Fitting a minibinder to a Paenibacillus histidine phosphatase

The surface this binder covers is a helical stretch of a histidine phosphatase family protein from Paenibacillus, along with neighbouring loops and a pocket containing charged side chains. The binder has 65 residues, arranged as three helices and a short tail.

Target sequence: MNGETRIYIARHGQTEGILAGRMESRLDSPLTSRGVAQAEALAIRLKDVRFNAIYTSPSHRAIRTAEIVKGNKDIRLIPNECLYEIDIGDWDGHTRDEIMQSDPFQFEQFHNNPEKYIPKRGESFKDAERRVISFFTFVKQRHFNETILAVSHSGIIKLMINNVKAVPLNRYWEPPTIPNGSLSCIRMDQSGMLVELEADIQHLPSLVT

Starting binder: MLTREEWIERRKILRKFKRLLYKKYNDDGDDDDEGDIVKKMNAEDKALYIAELEILTAMNGDFDI

This is the structural model for those sequences.
Amino acid sequence: MNGETRIYIARHGQTEGILAGRMESRLDSPLTSRGVAQAEALAIRLKDVRFNAIYTSPSHRAIRTAEIVKGNKDIRLIPNECLYEIDIGDWDGHTRDEIMQSDPFQFEQFHNNPEKYIPKRGESFKDAERRVISFFTFVKQRHFNETILAVSHSGIIKLMINNVKAVPLNRYWEPPTIPNGSLSCIRMDQSGMLVELEADIQHLPSLVT
Amino acid sequence: MLTREEWIERRKILRKFKRLLYKKYNDDGDDDDEGDIVKKMNAEDKALYIAELEILTAMNGDFDI
Repeated sequence: MNGETRIYIARHGQTEGILAGRMESRLDSPLTSRGVAQAEALAIRLKDVRFNAIYTSPSHRAIRTAEIVKGNKDIRLIPNECLYEIDIGDWDGHTRDEIMQSDPFQFEQFHNNPEKYIPKRGESFKDAERRVISFFTFVKQRHFNETILAVSHSGIIKLMINNVKAVPLNRYWEPPTIPNGSLSCIRMDQSGMLVELEADIQHLPSLVT
Repeated sequence: MLTREEWIERRKILRKFKRLLYKKYNDDGDDDDEGDIVKKMNAEDKALYIAELEILTAMNGDFDI
């Protein structure tokens, strides 16, 4: 059966934790006023896209972003655990400086050799990649010939894009970055997946970036 | 904000530096010492390692993680 599925993917807006230089996975902080403005700009950009569903990371920063994008539209807003940020365990909520002092070797592995990074209480990049694949499989089966939005986090969005582009984990950190409030789009069909839009910020003028 | 080409070149430089620093503290050239190698560093070399790590994290962008 021929059909085309589109997954729009948005990174949540800026948070107080991001502004303070804190790493965030399972711990959470509120959107800043800039983060809200980023979500509002995203809502305007997506105003005329008809979504069959909106999925979101269960994290409040993602839910809040998804709620703003949804607005008053009659669309299901569905938390999905596959969309959580990569679980960084004991690093969660700490600044990069704190982690560099306490765990410099694994922090260097995380940023330089992600395929060799060994978390104590979190996920490897391979663990998180399995969640990405599960999400794609779920979407392919559930949303045949439909368009959806997924609101998630920079780490997972990078894995999604890299998976589609066949970028191996040892090149995970290669540009482009995934800015707050950015929009990506993946098309799926019987022949495979293609990145149609990658980390785009056209909707974000300089005052909100 | 580095282009992909700039990022690749910068990473090569950082990796070369890390290899030289690791050799100084790894008797058999094996880097499987799971964090122990940084503990072996003198204060000056550890400061250089942290400084280079700071550069690496900055060039990887503004991620949640």

Every structure and binding effect described here is predicted by computation, not measured. Each step alters the working design, the best binder so far.

What happens if the binder takes Ile50 to Trp and Asp64 to Gln? Ile50, in the third helix, rests on the target's Met100, while Asp64, in the tail, forms salt bridges with its Arg11 and Arg61 and hydrogen bonds with His12, His153 and Ser154. Computed binding goes down sharply, and the pair is dropped. No reliable bound arrangement emerges. Tryptophan may be too bulky here, but the two effects cannot be separated.

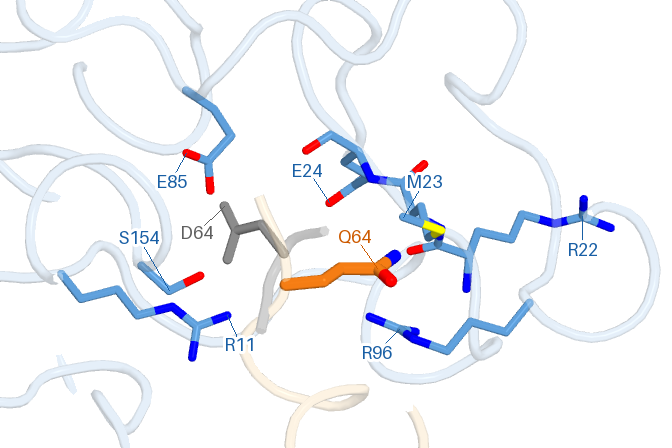
Asp64 to Gln laid onto the earlier pose, with the old side chain gray, the new one orange and target residues, including Arg11, Glu85 and Ser154, blue. In every panel, a dashed line is a polar contact in that particular model; only those that persist from model to model count as bonds in the text.

How about Ile37 to Phe, at a second-helix position with no steady target contact, together with Asp64 to His in that same polar network? The modelled interaction gets weaker, so the starting binder stays. Phe37 reaches the target's Phe105 and His64 hydrogen-bonds to its Arg96, perhaps too little to make up for the contacts lost, including those of binder Asp64 and Ile50.

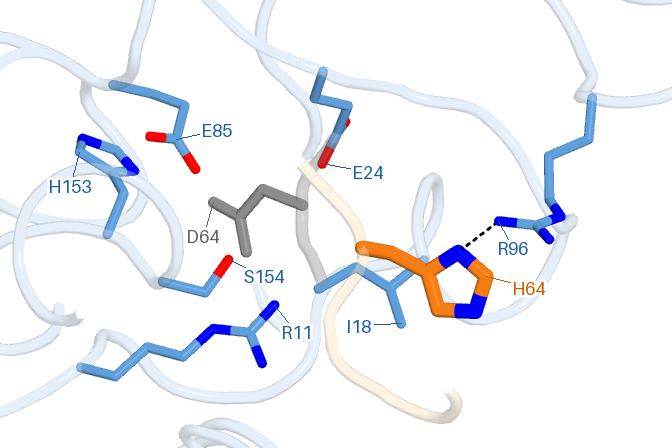
Asp64 to His, with target residues including Arg11, Arg96 and Ser154.

Binder Trp7, in the first helix, lies against the target's Trp173, Glu174 and Pro175, and the terminal Ile65 against its Glu85, Ile86, Ile88 and Phe110. What follows from Trp7 to Arg and Ile65 to Ala? The pair is predicted to be deleterious and is set aside. The binder shifts, Arg7 only grazes the target, and Ala65 makes backbone hydrogen bonds in the pocket. Losing two large nonpolar surfaces is a plausible cause.

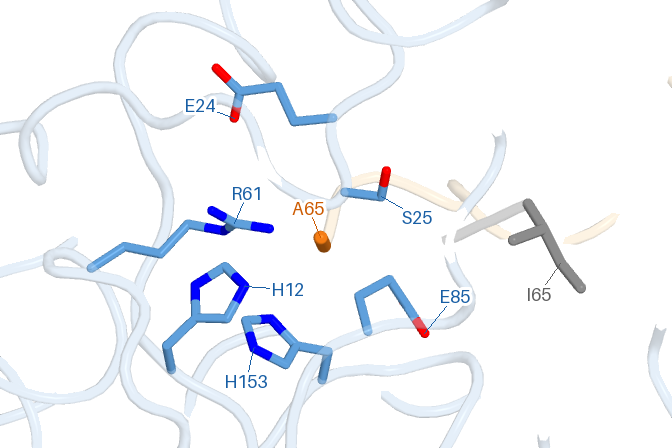
Ile65 to Ala near target His12, Glu24, Arg61 and Glu85, with the old binder laid onto the new pose.

What of Glu54 to Lys combined with Asp64 to Gln? Glu54, in the third helix, touches the target's Met100 close to its Asp97, and the salt-bridged Asp64 sits near its Glu85. Computed binding goes up, and this becomes the working design. Lys54 still touches Met100, while Gln64 meets the target's Ile18 and, through its backbone, Arg11. Relief of repulsion between acids may explain the gain. It also casts suspicion on Trp50 in the first step.

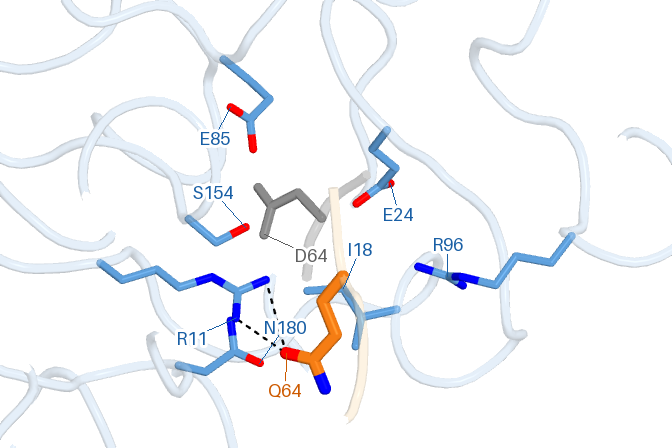
Asp64 to Gln, with target residues including Arg11, Ile18 and Glu85.

Where do Tyr22 to Thr and Leu56 to His lead? Tyr22, in the first helix, brushes the target's Phe105 and Glu108, and Leu56, in the third, sits against its His111 and Asn112. The modelled interaction gets much weaker, and neither is kept. Neither new residue holds a steady target contact. Leucine's lost packing seems the likelier cause, though the tyrosine could also support the binder's fold.

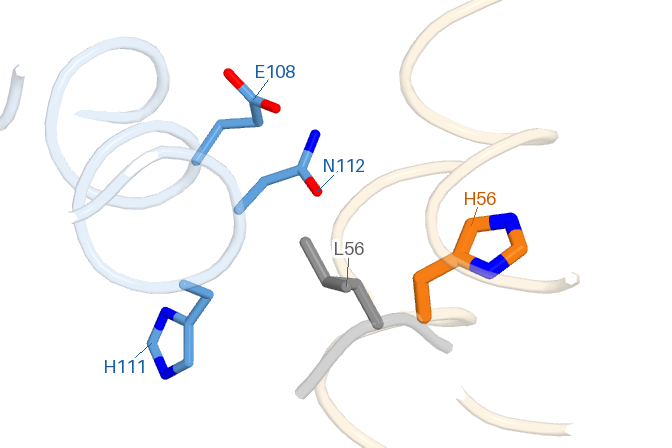
Leu56 to His, with target Glu108, His111 and Asn112.

Binder Gly35, in the second helix, hardly reaches the target's Phe105, and Thr57, in the third, meets its Phe107 and His111. What do Gly35 to Glu and Thr57 to Val do? They are predicted to be beneficial, and both carry forward. Glu35 leans on Phe105, and Val57 adds the target's Arg96 and Met100 to threonine's contacts. Trading a hydroxyl for a methyl probably suits this largely nonpolar patch, and replacing glycine may steady the helix.

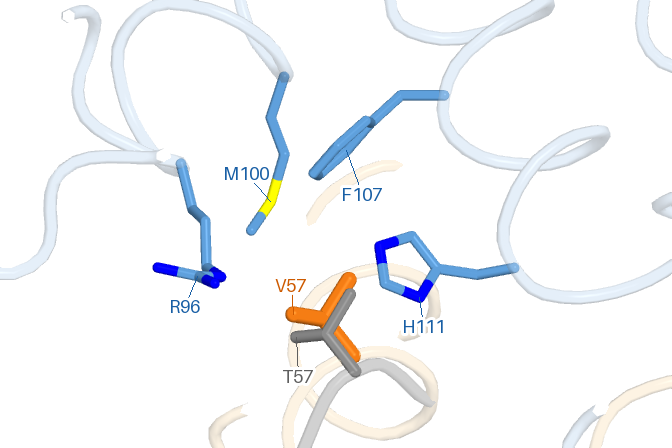
Thr57 to Val among target Arg96, Met100, Phe107 and His111.

And Trp7 to Lys with Ile65 to Arg? Trp7 still covers the target loop around Trp173, and Ile65 now touches the target's Glu85, Phe110 and Gly155. Computed binding goes down steeply, leaving the working design as it was. Lys7 finds no lasting partner, and Arg65 makes only a backbone hydrogen bond to the target's Arg11. Flexible, charged side chains appear to replace the packing poorly at one or both sites.

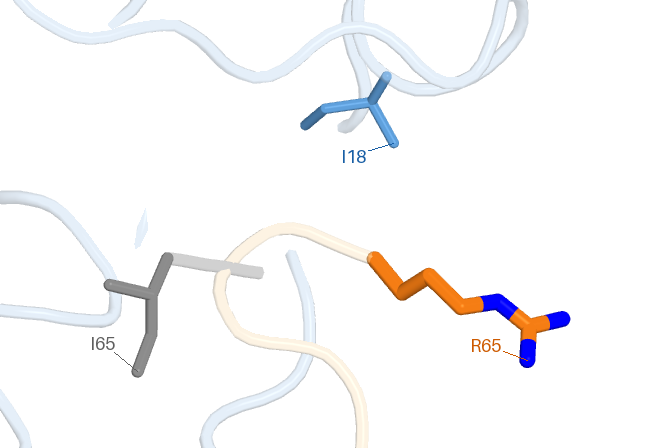
Ile65 to Arg near target Ile18, with the old binder laid onto the new pose.

What comes of Arg15 to Asn and Phe63 to Asp? Arg15, in the first helix, hydrogen-bonds to the target's Asn112 and Asn113. Phe63, in the tail, lies on the target's Trp173 and Thr177, its backbone bonded to Arg96. The modelled interaction gets stronger, and both join the working design. Asn15 keeps a bond to Asn112, and the Asp63 backbone bonds to the target's Arg11. Binder Asp62 and Gln64 now make backbone bonds to Arg96, and Gln64 reaches Thr177, so the tail may be settling into a better fit.

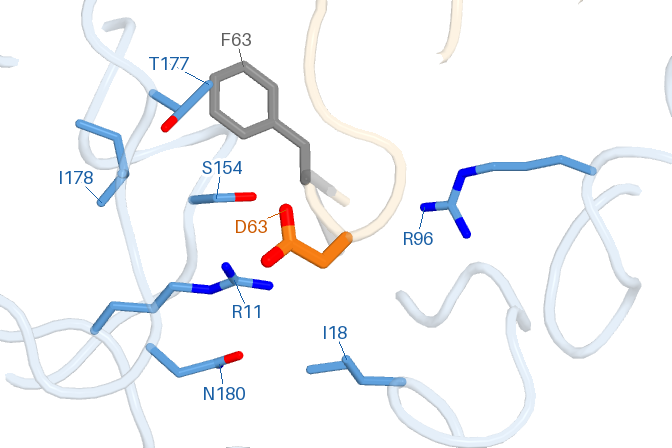
Phe63 to Asp, with target residues including Arg11, Arg96 and Thr177.

With binder Asn15 bonded to the target's Asn112 and Glu35 against its Phe105, how do Asn15 to Thr and Glu35 to Val fare? The predicted effect is deleterious, and they are discarded. Thr15 has no steady contact, and Val35 only skims Phe105. These short, branched side chains may lack the reach, and neither particularly favors a helix.

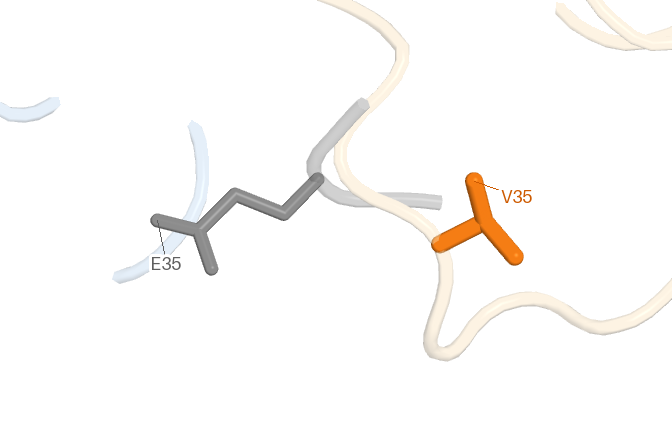
Glu35 to Val, with the old binder laid onto the new pose and no target residue near enough to draw.

What if Trp7 to His, on the target's Trp173 loop, accompanies Asp62 to Gly, where the tail's backbone bonds to target Arg96? Computed binding stays about level, and the working design stands. His7 covers the same loop residues and adds a hydrogen bond to the Trp173 backbone, while Gly62 keeps the Arg96 bond. A smaller ring apparently suffices, and a backbone contact can survive without a side chain.

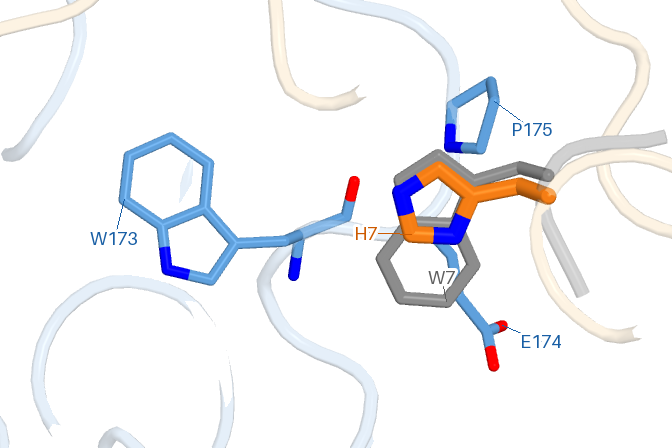
Trp7 to His against target Trp173, Glu174 and Pro175.

Binder Lys18, in the first helix, forms a salt bridge with the target's Glu108, whereas Ala51, in the third, has no steady contact. What is the effect of Lys18 to Phe and Ala51 to Glu? It is predicted to be neutral, and neither is adopted. Phe18 lies against Glu108, and Glu51 stays off the target. Binder Tyr22 gains a hydrogen bond to Glu108, possibly helping to offset the lost bridge.

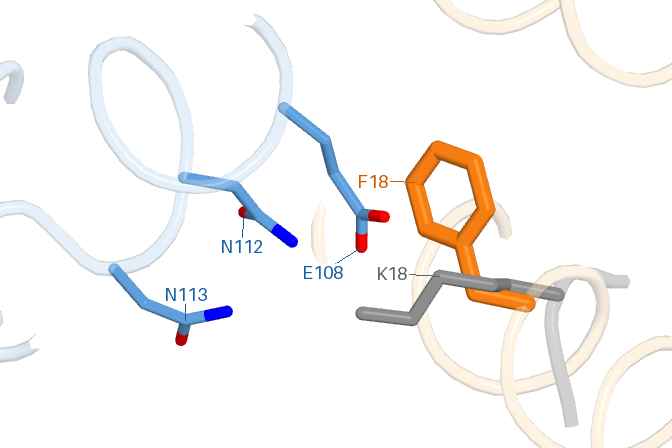
Lys18 to Phe, with target Glu108, Asn112 and Asn113.

How does Gly29 to Asp, in a binder loop without steady target contact, combine with Asp62 to Gly, beside the target's Arg96? The modelled interaction hardly changes, so nothing carries forward. Asp29 finds no partner, and Gly62 again preserves the backbone bond, further suggesting that the acid at position 62 is dispensable.

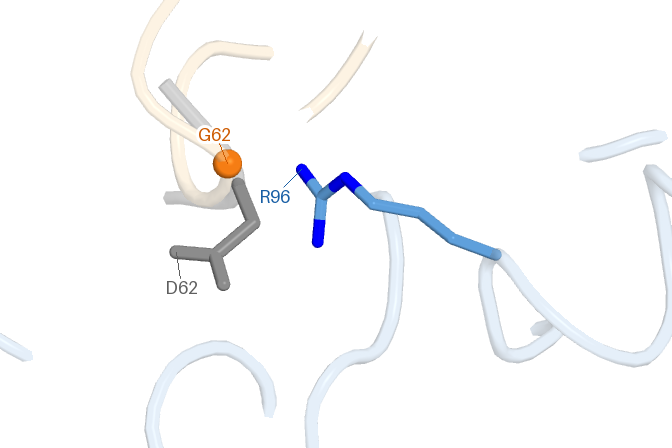
Asp62 to Gly beside target Arg96.

What about Trp7 to Tyr, on the target's Trp173 loop, and Glu34 to Leu, where the second helix touches its Phe105? Computed binding is much the same, and the working design is retained. Both newcomers keep their predecessors' contacts. Tyrosine's fit supports the idea that this loop favors a flat ring.

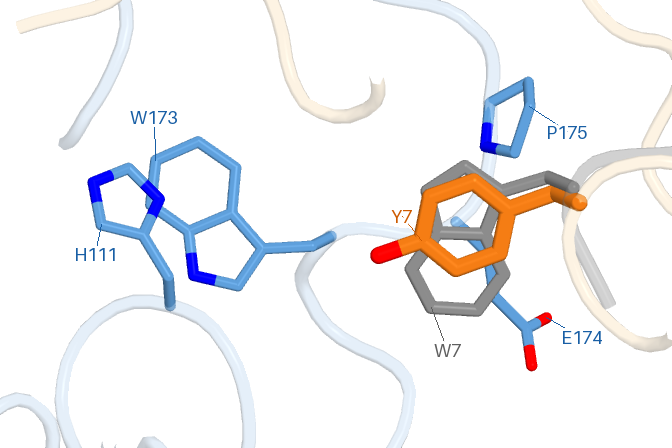
Trp7 to Tyr, with target His111, Trp173, Glu174 and Pro175.

Binder Lys18 pairs with the target's Glu108, and Tyr49, in the third helix, rests on its Pro104 and Glu108. What results from Lys18 to Arg and Tyr49 to Met? This step is predicted to be neutral and is not kept. Arg18 preserves the salt bridge and also presses against Glu108, perhaps compensating for Met49, which touches only Pro104.

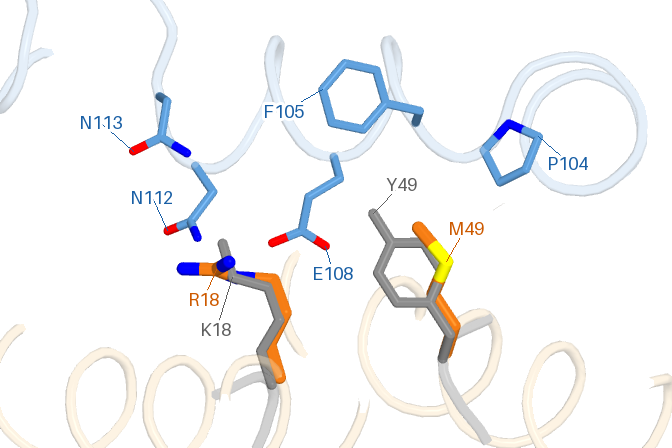
Tyr49 to Met and Lys18 to Arg, with target residues including Pro104 and Glu108.

And if Tyr49 to Met, over the target's Pro104 and Glu108, comes with Lys54 to Tyr, over its Met100? The modelled interaction gets far weaker, and the pair is rejected. Tyr54 still meets Met100, but Met49 loses steady contact, binder Leu53 leaves Pro104, and Leu56 leaves the target's His111 and Asn112. Since methionine is tolerated in the previous step, Tyr54 or the combination probably unseats the third helix.

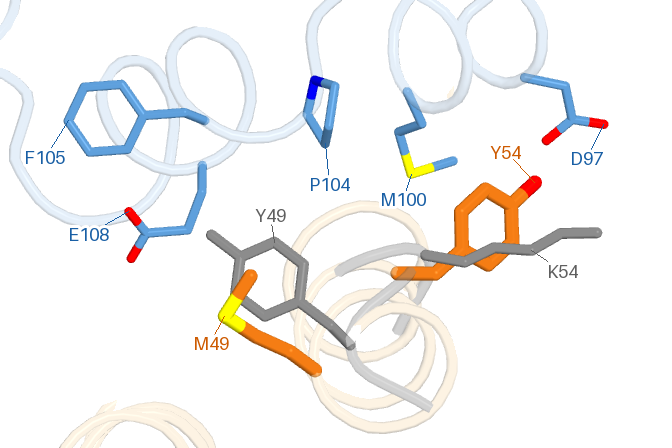
Lys54 to Tyr and Tyr49 to Met, with target residues including Asp97, Met100 and Pro104.

The target's Phe105 is grazed by binder Tyr22 and touched more firmly by Glu34. What do Tyr22 to Phe and Glu34 to His bring? Computed binding holds roughly steady, and both are left behind. Phe22 has no lasting contact, while His34 stays on Phe105, suggesting that this contact does not require an acid.

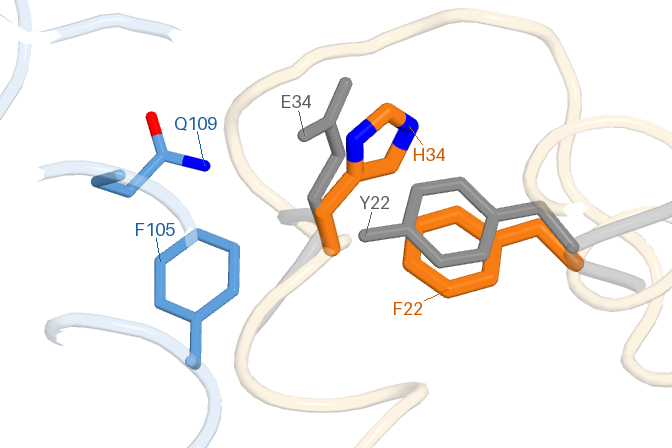
Glu34 to His and Tyr22 to Phe, with target Phe105 and Gln109.

How do Glu34 to Ile and Asp63 to Asn compare, given that Glu34 touches the target's Phe105 and the Asp63 backbone bonds to its Arg11? Computed binding goes down, and the working design remains. Both contacts persist and Asn63 adds the target's Ile18, but binder Gln64 loses its backbone bond to target Arg96. Removing a negative charge near two arginines may be costly, as may a branched residue in the helix, and the contacts do not settle which.

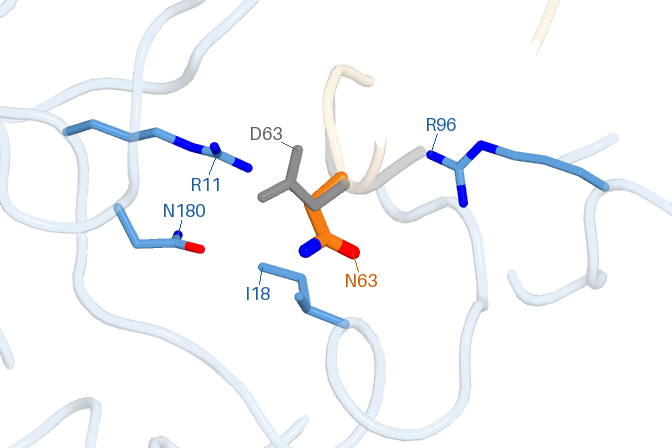
Asp63 to Asn, with target Arg11, Ile18, Arg96 and Asn180.

The best design overall carries Arg15 to Asn, Gly35 to Glu, Glu54 to Lys, Thr57 to Val, Phe63 to Asp and Asp64 to Gln. Its computed binding is far stronger than the starting binder's, and its interface is confidently predicted. The substitutions arrive in pairs, so none can take sole credit.

Final binder: MLTREEWIERRKILNKFKRLLYKKYNDDGDDDDEEDIVKKMNAEDKALYIAELKILVAMNGDDQI

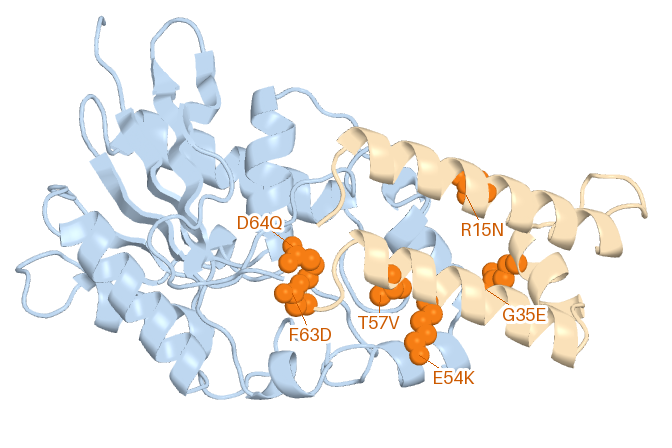
The final complex, with the target pale blue, the binder pale orange and side chains that differ from the start as orange spheres.

What, then, does this target want? The predictions favor a largely nonpolar face on the binder's third helix, with Tyr49, Ile50, Leu53, Leu56 and Val57 covering the target's Met100, Pro104, Phe107 and His111, and Asn60 hydrogen-bonding to that histidine. Near the target's Asp97, they lean toward lysine at binder position 54.

On the first helix they favor a ring at position 7, whether tryptophan, tyrosine or histidine, and polar side chains at 11 and 15 that reach the target's Asn112. On the second, positions 34 and 35 should reach its Phe105. The favored tail hydrogen-bonds through its backbone to the target's Arg11 and Arg96, and carries Asp63, Gln64 and a nonpolar Ile65. Binder positions 18, 29, 51 and 62 appear more forgiving.

With the caution that each is seen only in a pair, the predictions argue against large aromatics at binder positions 50 and 54, histidine at 56, short branched residues at 15 and 35, lysine or arginine at 7, and alanine or arginine at 65.